# Reshaping a helical minibinder against a Phenylobacterium ATP-binding protein

The starting design was a 73-residue minibinder that laid two helices against an ATP-binding protein from Phenylobacterium sp.

Target sequence: MGGGRSRRHKPCDQQSCCDRPDHRLPPTSDRPPVIAKPRAESDTQPATTVRLAVGPGTVTRALSAARTFAGTAGLGADASDRLAVIVEEWVANIVEHGRPAPDSLVTLRLERAGQGVRLAFSDAGVAFDLREAADTGPNLERGGGAGLALIAAWSEVEDYRRVRGRNRLTLRLRS

Starting binder sequence: EEEEEEEEEELEKLITRIVRLIRMIRRIKAFLKANKDNNDEDNKEEREIAMRLIPFLREQLKRLRKKIRKIRQ

Co-folded model of the target and the binder:
Amino acid sequence: MGGGRSRRHKPCDQQSCCDRPDHRLPPTSDRPPVIAKPRAESDTQPATTVRLAVGPGTVTRALSAARTFAGTAGLGADASDRLAVIVEEWVANIVEHGRPAPDSLVTLRLERAGQGVRLAFSDAGVAFDLREAADTGPNLERGGGAGLALIAAWSEVEDYRRVRGRNRLTLRLRS
Amino acid sequence: EEEEEEEEEELEKLITRIVRLIRMIRRIKAFLKANKDNNDEDNKEEREIAMRLIPFLREQLKRLRKKIRKIRQ
């Protein structure tokens, strides 16, 4: 029986077999197939990321990226229009009211996520959580709020956080 | 001369705002038309919210057009 080829010294696993039957297989070969590069779904689903310098063309470029994504992702006309409104209005909110740092970037990522669409925005403007702003509704004296109301009607906030001086907002387009 | 340049910049900003408001109204109307027969309760609520925004957006347009008229006097 010599088998003591244990690792650090040699046990015990002499049983045979043992016999101790249920705990000897080190290989947790239950590891998933684990090449574990978790890329499979992402490789086949449309996504785009754009980085836009704050300036006169920022909103127009964001809208163009949303239209390109909608075409690439095969969105129907209604979903494409709602996506365009959300992107245009949120980026305009950043540029026109968020006071982002000069020369800073607004980052927009659009991607299919299952059958849905996820939008991720990042900006260096003042902290601004959409969920709090949408509760106040449109305000005619400030001249704003209607776009935020549409964003809240047509998307759900998956996450908002402030990291290293940047807002990060993730939305999912409602079906 | 400097005043004329500032007026032109302000006019461009107002026109840009107006174009966006018109586009937003158009897309709200397209959404309402595309979903008029959708009986999903969440969709009905979304349509009601969108429809109530139209008069607000039209009032904003009216105010911006008035501002442009004052600049061009």
């Amino acid at each position: 029986m010599g088998g003591g080829r244990s690792r650090r010294h040699k046990p015990c696993d002499q049983q045979s077999c043992c016999d101790r039957p249920d705990h000897r297989l080190p290989p947790t070969s239950d590891r998933p197939p684990v090449i574990a590069k978790p890329r499979a779904e992402s490789d086949t689903q449309p996504a785009t990321t754009v980085r836009l310098a704050v300036g006169p063309g920022t909103v127009t470029r964001a809208l163009s990226a949303a239209r390109t994504f909608a075409g690439t992702a095969g969105l129907g006309a209604d979903a494409s229009d709602r996506l365009a409104v959300i992107v245009e209005e949120w980026v305009a909110n950043i540029v026109e009211h968020g006071r982002p740092a000069p020369d800073s970037l607004v980052t927009l990522r659009l991607e299919r996520a299952g059958q849905g669409v996820r939008l991720a925005f990042s900006d260096a403007g003042v902290a601004f959580d959409l969920r709090e702003a949408a509760d106040t509704g449109p305000n005619l004296e400030r001249g704003g709020g209607a776009g935020l109301a549409l964003i809240a009607a047509w998307s759900e906030v998956e996450d908002y956080r402030r990291v290293r001086g940047r807002n990060r907002l993730t939305l999912r387009l409602r079906s | 001369e400097e005043e004329e340049e500032e007026e032109e910049e302000e006019l461009e900003k107002l026109i840009t705002r107006i174009v966006r408001l018109i586009r937003m109204i158009r897309r709200i109307k397209a959404f309402l038309k595309a979903n008029k027969d959708n009986n999903d309760e969440d969709n009905k609520e979304e349509r009601e919210i969108a429809m109530r925004l139209i008069p607000f957006l039209r009032e904003q347009l009216k105010r911006l057009r008035k501002k442009i008229r004052k600049i061009r006097q």

The binder's first helix followed an acidic helix of the target, where binder R20 and R23 formed salt bridges with target E96 and E88, respectively. Farther along, binder M24 and I28 rested on target L150, and binder F31 lay against target R82 and W154. The second helix ran from binder E46, paired with target R174, to binder F56, E59 and Q60, which met the target loop spanning P138 to A146.

All structures and binding effects described here were predicted by computation, and none was measured in a laboratory.

## Along the two binder helices

The first variant combined R27K and Q60N, which pushed predicted binding downward. Binder R27 had leaned on target V85, close to the like-charged target R67, while binder Q60 had hydrogen-bonded to the backbone of target G143. Both replacements kept the general chemistry but shortened the reach. The variant could not be placed reliably on the target, so the cause stayed uncertain, and the starting design was retained.

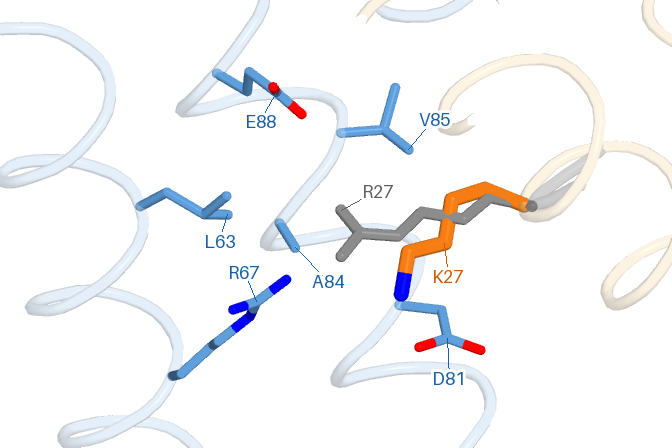
R27K with the variant laid onto the earlier pose, showing the old side chain in gray, the new one in orange, and target residues including R67, V85 and E88 in blue. Throughout, dashed lines are the polar contacts of just the one model drawn; the text goes by what most predictions agree on, which may be fewer bonds.

With E46H in place, the binder was predicted to outbind the starting design. The glutamate had touched target A153 and W154 and formed a salt bridge with R174. Histidine gave up that bridge but lay against target A153 and R174 and hydrogen-bonded to the A153 backbone. A compact ring able to donate a hydrogen bond may suit this end of a target helix better than a carboxylate does. E46H was carried forward.

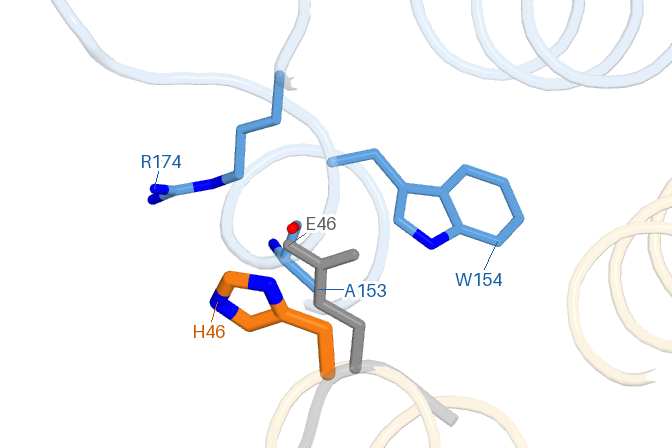
E46H beside target A153, W154 and R174.

On the next prediction, K13M made binding weaker than in the best design so far. Neither lysine nor methionine kept a lasting contact with the target from this first-helix position. A salt bridge between binder R20 and target E89 disappeared, but the local contacts did not explain why. K13 stayed.

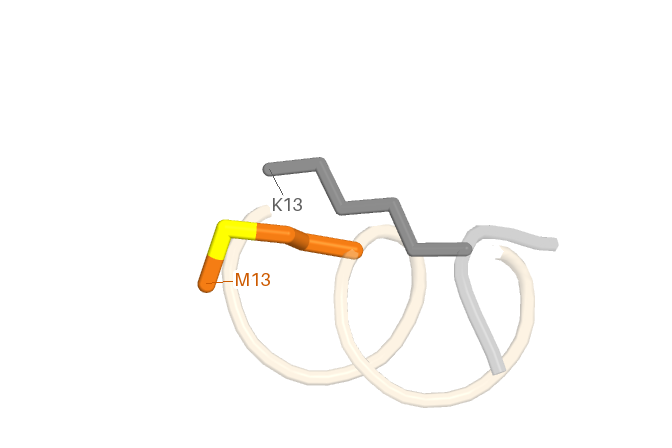
K13M, with no target residue near enough to be drawn.

For R63F, the computed change in binding was essentially nil. Binder R63 had only grazed target L140, whereas phenylalanine settled against L140 and E141 in the loop. Binder R20 also gained contact with target A92, and binder F31 with target D78. Added contact does not always bring a predicted benefit, and the change was not kept.

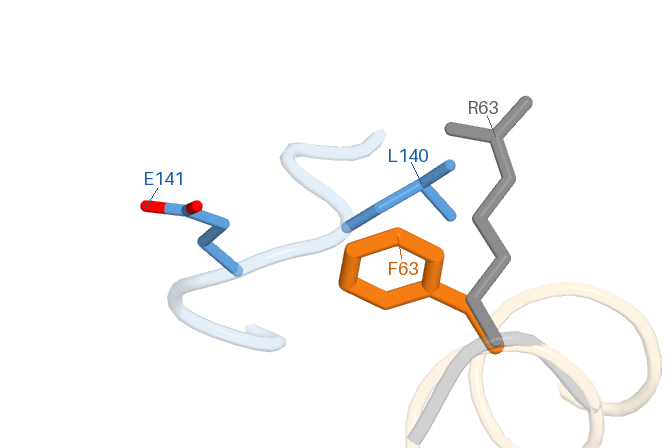
R63F near target L140 and E141, with the old binder laid onto the new pose.

## The two ends of the interface

Together, N35H and L64W greatly improved predicted affinity. At one end, binder N35 had scarcely reached target D78; histidine sat against A77 and D78 and hydrogen-bonded to D81. At the other, binder L64 had made no stable contact; tryptophan reached target E141 and G143, plausibly because a broad ring can cover the exposed backbone of a glycine-rich loop.

Hydrogen bonds also appeared from binder R20 to target H97 and from binder H46 to target D78, although binder F56 left target L140. Neither change was tried alone, so the gain belonged to the pair. Both joined E46H in the best design so far.

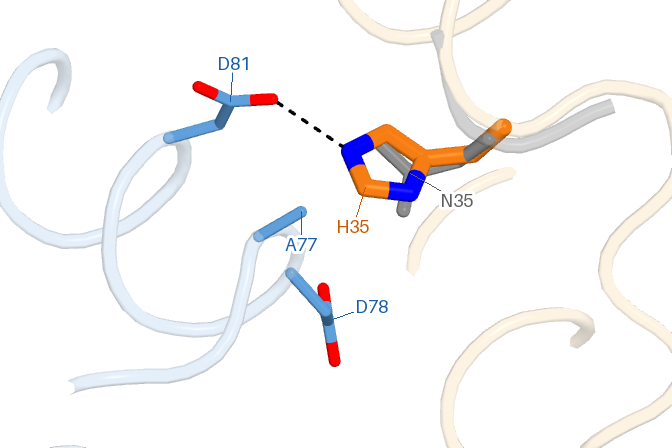
N35H with target A77, D78 and D81, the old binder laid onto the new pose.

## Around the target's acidic helix

Judged against the best design so far, R20P with Q60M made little difference to modelled binding. Binder R20 had formed salt bridges with target E89 and E96, touched A92 and hydrogen-bonded to H97; proline merely brushed E96 and H97. At binder position 60, methionine lost a hydrogen bond to the backbone of target R142, kept contact with L140 and added G143. Binder R17 now bonded to that R142 backbone, perhaps offsetting the losses and proline's tendency to disrupt helices. Neither change was adopted.

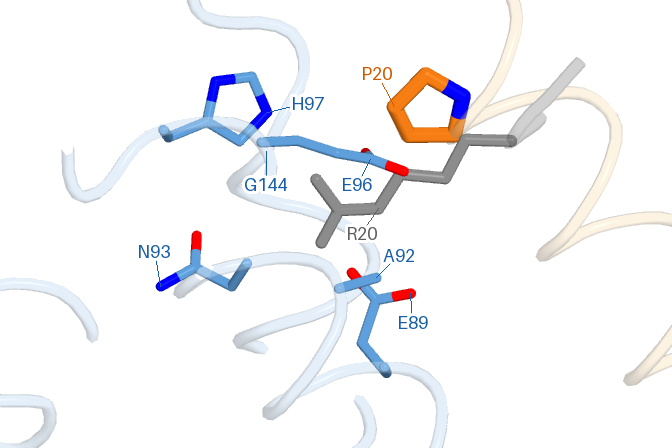
R20P among target E89, A92, E96 and H97.

The pair R20Y and D42E lowered predicted binding. Tyrosine rested on target H97 but lacked arginine's salt bridges and hydrogen bond. Binder D42 had sat against target S175, which the longer glutamate hardly met. Either loss could have mattered, and new contacts from binder R17 to target E141 evidently did not compensate. The variant was dropped.

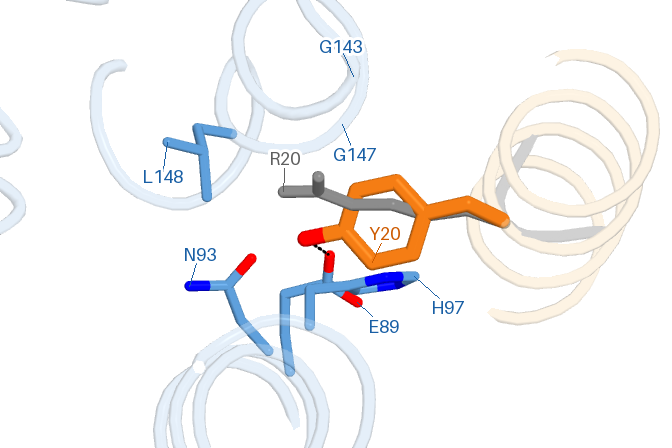
R20Y near target E89, N93 and H97, with the old binder laid onto the new pose.

Carrying T16S and F31L, the binder was predicted to fall far short of the best design so far. Serine, which lacks threonine's methyl group, lost the contact with target E96, and binder R20 lost its hydrogen bond to target H97. Leucine still met target D81, R82 and W154, as phenylalanine had. An aromatic face may fit beside arginine and tryptophan better than a branched side chain, but the effects of the two changes could not be separated. T16 and F31 remained.

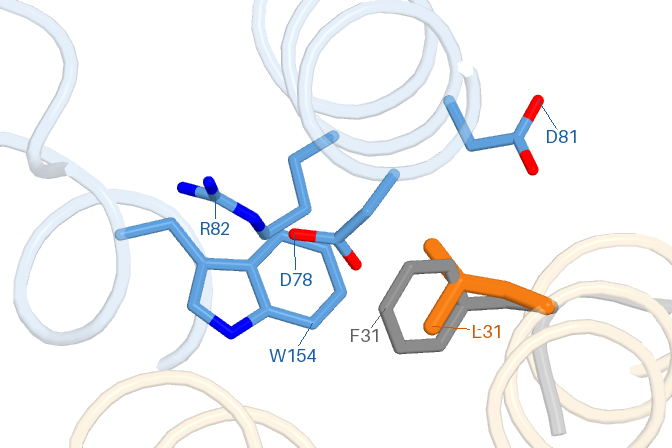
F31L against target D78, D81, R82 and W154.

According to the prediction, N43R made binding much weaker. Binder N43 had nestled against target D78 and hydrogen-bonded to it. The longer arginine bonded instead to the backbone of target S175 and brought its positive charge close to target R82. The binder shifted, separating its F31 from target D81 and costing its R20 the contacts with target A92 and H97. Repulsion and excess length were likely causes, and N43 was kept.

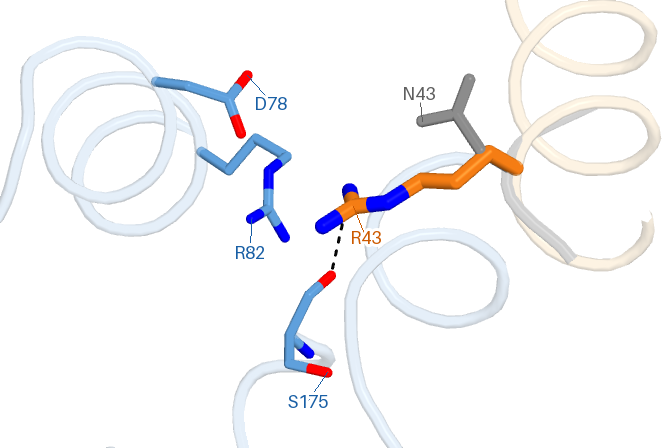
N43R with target D78, R82 and S175, the old binder laid onto the new pose.

## Between the acidic helix and the glycine-rich loop

The computed effect of R17E with R20M was an increase in binding. Binder R17 had only skimmed target H97; glutamate lay against it and hydrogen-bonded both to H97 and to the backbone of G144. Methionine gave up the salt bridges at binder position 20 and stretched along target A92, E96 and H97. Binder R23 now paired with target E89, and binder M24 gained contact with target G147.

The pair seemed to divide the work, with glutamate linking the target's helix and loop while flexible methionine filled the space alongside. Both changes were carried forward.

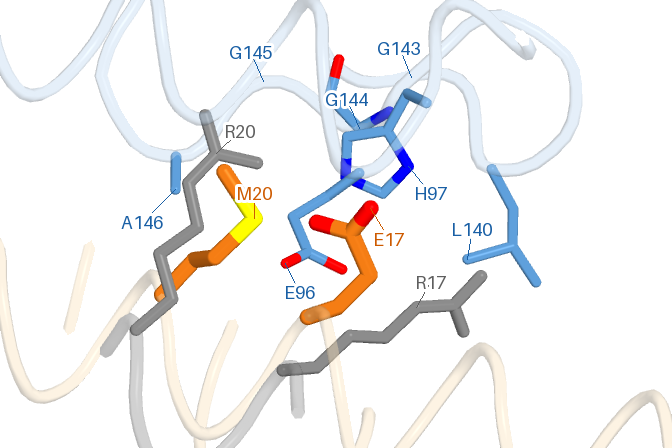
R20M and R17E beside target E96, H97 and loop residues G143 to A146.

M24N weakened predicted affinity. Binder M24 had reached target V85, E89, G147 and L150, while asparagine met only E89 and A146. The salt bridge from binder R23 to target E89 also went. A short, polar side chain probably could not fill this largely nonpolar space, and methionine stayed.

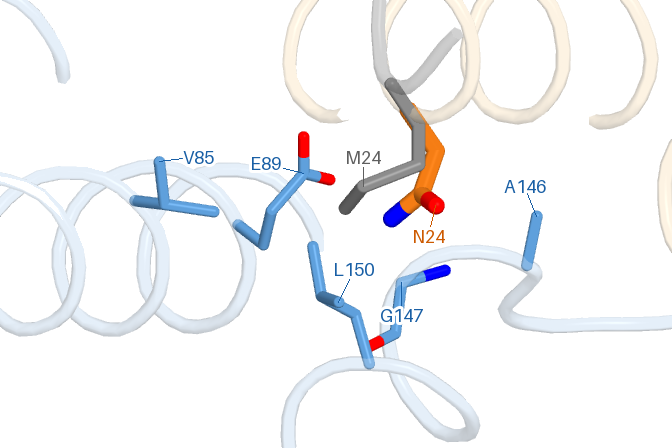
M24N among target V85, E89, A146, G147 and L150.

Compared with the best design so far, E17D with M20R diminished modelled binding. Aspartate, one carbon shorter than glutamate, lost the hydrogen bonds to target H97 and G144. The restored arginine paired with target E89 and touched E96, but binder R23 lost its own bridge to E89, and binder L21 left target A146. The recovered salt bridge thus looked like an exchange of partners with little net value. Neither change was kept.

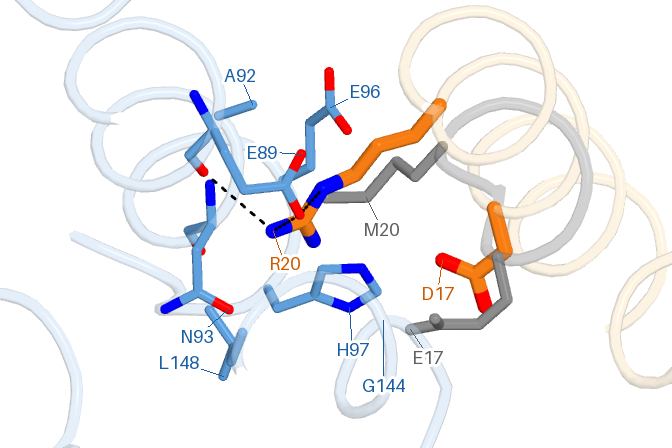
M20R and E17D with target E89, E96, H97 and G144.

M24R drove predicted binding sharply downward. No dependable bound arrangement emerged, so the arginine's contacts were unknown. Methionine had lain between target V85 and L150, and burying a charge there would probably be costly even with target E89 nearby. That reading also fitted the setback with polar asparagine. M24 was retained.

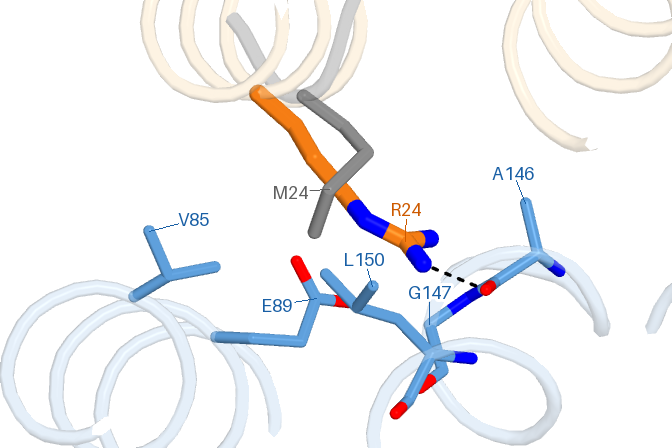
M24R with target V85, E89, G147 and L150.

With E17D and M20F, the binder was expected to underperform the best design so far by a wide margin. Aspartate kept a hydrogen bond to target H97 and touched G143, but missed the G144 backbone. Phenylalanine lay on target E89, A92 and N93, leaving E96 and H97. Binder R23 switched from target E89 to E96, and binder M24 lost target V85. The rigid ring may have displaced its neighbours, though aspartate could have shared the blame. The variant was set aside.

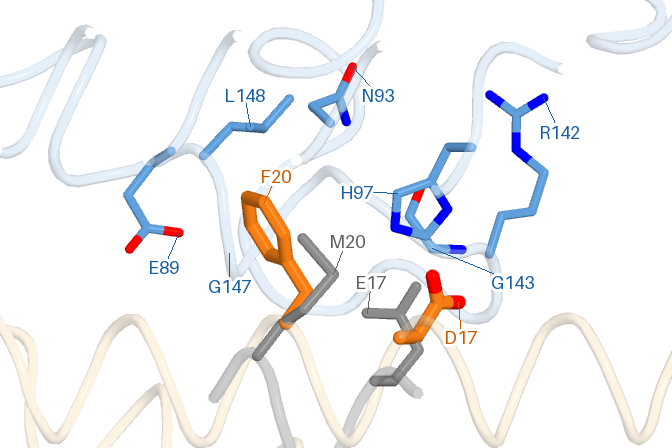
M20F and E17D near target E89, N93, H97 and G143.

Combining M20F with A34F made computed binding much weaker. Binder M20 had fitted along target A92, E96 and H97, while binder A34 had lightly touched target D81. Either new ring might have crowded the interface, but the variant's placement was too uncertain to tell. Both changes were discarded.

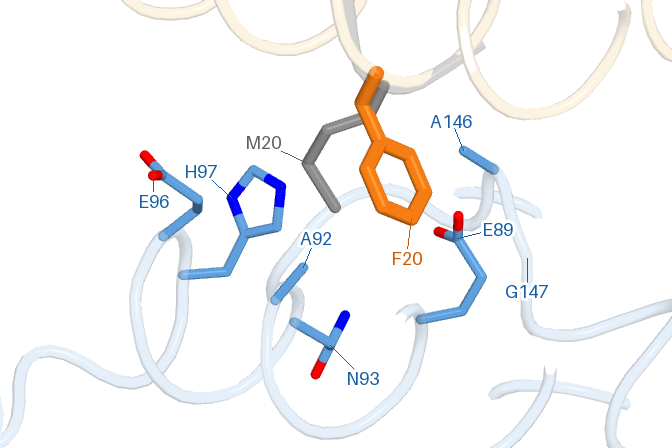
M20F near target E89, A92, E96 and H97, with the variant laid onto the earlier pose.

For E17S with A50W, the prediction was a large decrease in binding. Binder E17 had linked target H97 and G144, and binder A50 had sat directly against target W154. Serine was probably too short for the first role and tryptophan too bulky for the second, although no trustworthy pose was available to check either idea. E17 and A50 stayed.

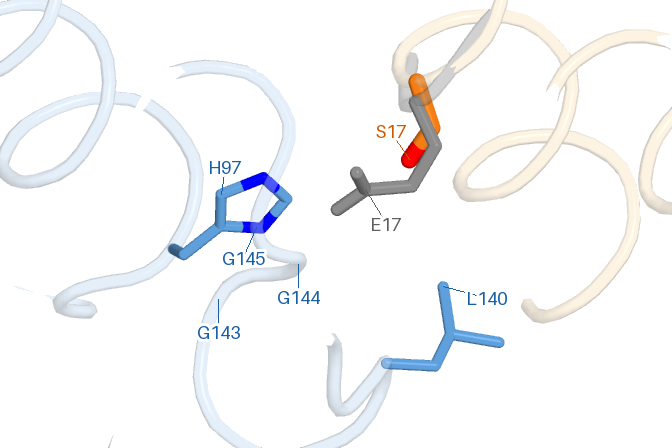
E17S near target H97, G143 and G144, with the variant laid onto the earlier pose.

## The rim near target E96 and H97

T16K reduced predicted affinity. Threonine had rested on target E96, whereas lysine made only glancing contact and formed no salt bridge despite its complementary charge. Binder M24 also lost target V85 and G147. As the earlier serine variant had hinted, a close fit seemed to matter at this position, and T16 was kept.

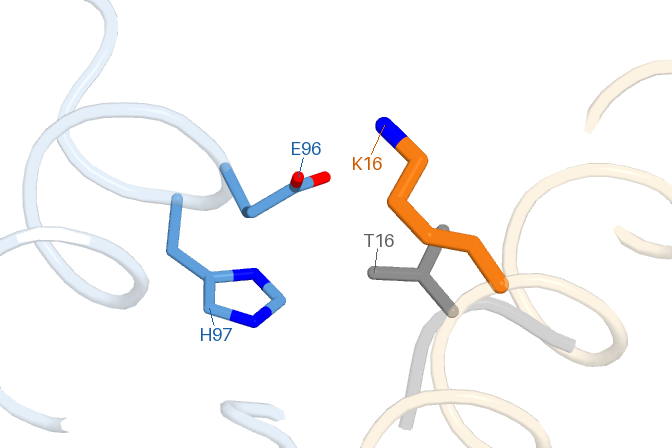
T16K beside target E96 and H97.

Set against the best design so far, E17D with R23Q gave poorer modelled binding. Aspartate retained the hydrogen bond to target H97 but lost the close fit against it and the bond to G144. Glutamine made no lasting contact where binder R23 had paired with target E89. Binder R27 took over that salt bridge, apparently without making up the difference. Neither change was adopted.

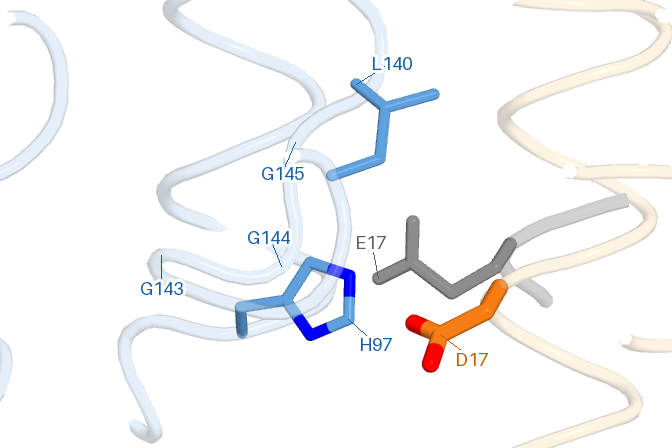
E17D with target H97, L140 and G143 to G145.

## The interface as a whole

The best design overall carried R17E, R20M, N35H, E46H and L64W. It was predicted to bind far better than the starting design, and its interface was modelled with confidence.

Final binder sequence: EEEEEEEEEELEKLITEIVMLIRMIRRIKAFLKAHKDNNDEDNKEHREIAMRLIPFLREQLKRWRKKIRKIRQ

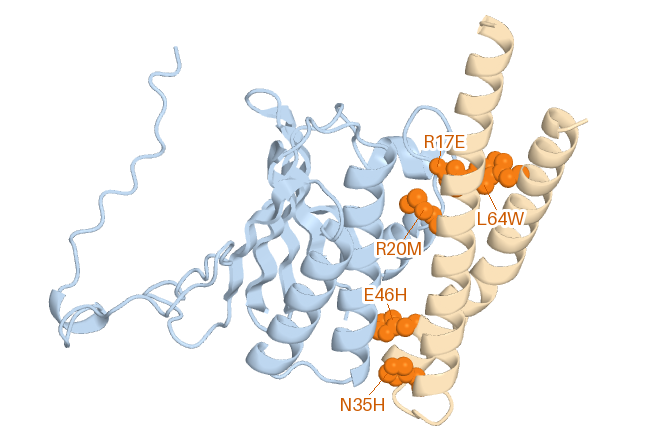
The final complex, with the target in pale blue, the binder in pale orange and the side chains that differ from the start as orange spheres.

The predictions favored a nonpolar centre on the binder: M24 between target V85 and L150, I28 and L53 against target L150, and aromatic F31 and small A50 against target W154. Of these, only M24 was changed on its own.

Around that centre, they favored polar side chains of suitable length. Binder H35, N43 and H46 hydrogen-bonded within the target patch formed by D78, D81 and R82, while binder R23 and R27 paired with target E89 and E88. Near target E96 and H97, the preferred binder combination was threonine at 16, glutamate at 17 and flexible methionine at 20. Tryptophan at binder position 64 was favored together with H35, although its loop contacts did not persist in the final model.

The predictions disfavored polar or charged replacements at binder position 24, arginine at 43 and lysine at 16. Variants with a side chain shorter than glutamate at 17 or an aromatic ring at 20 also consistently fared worse, though each carried a second change.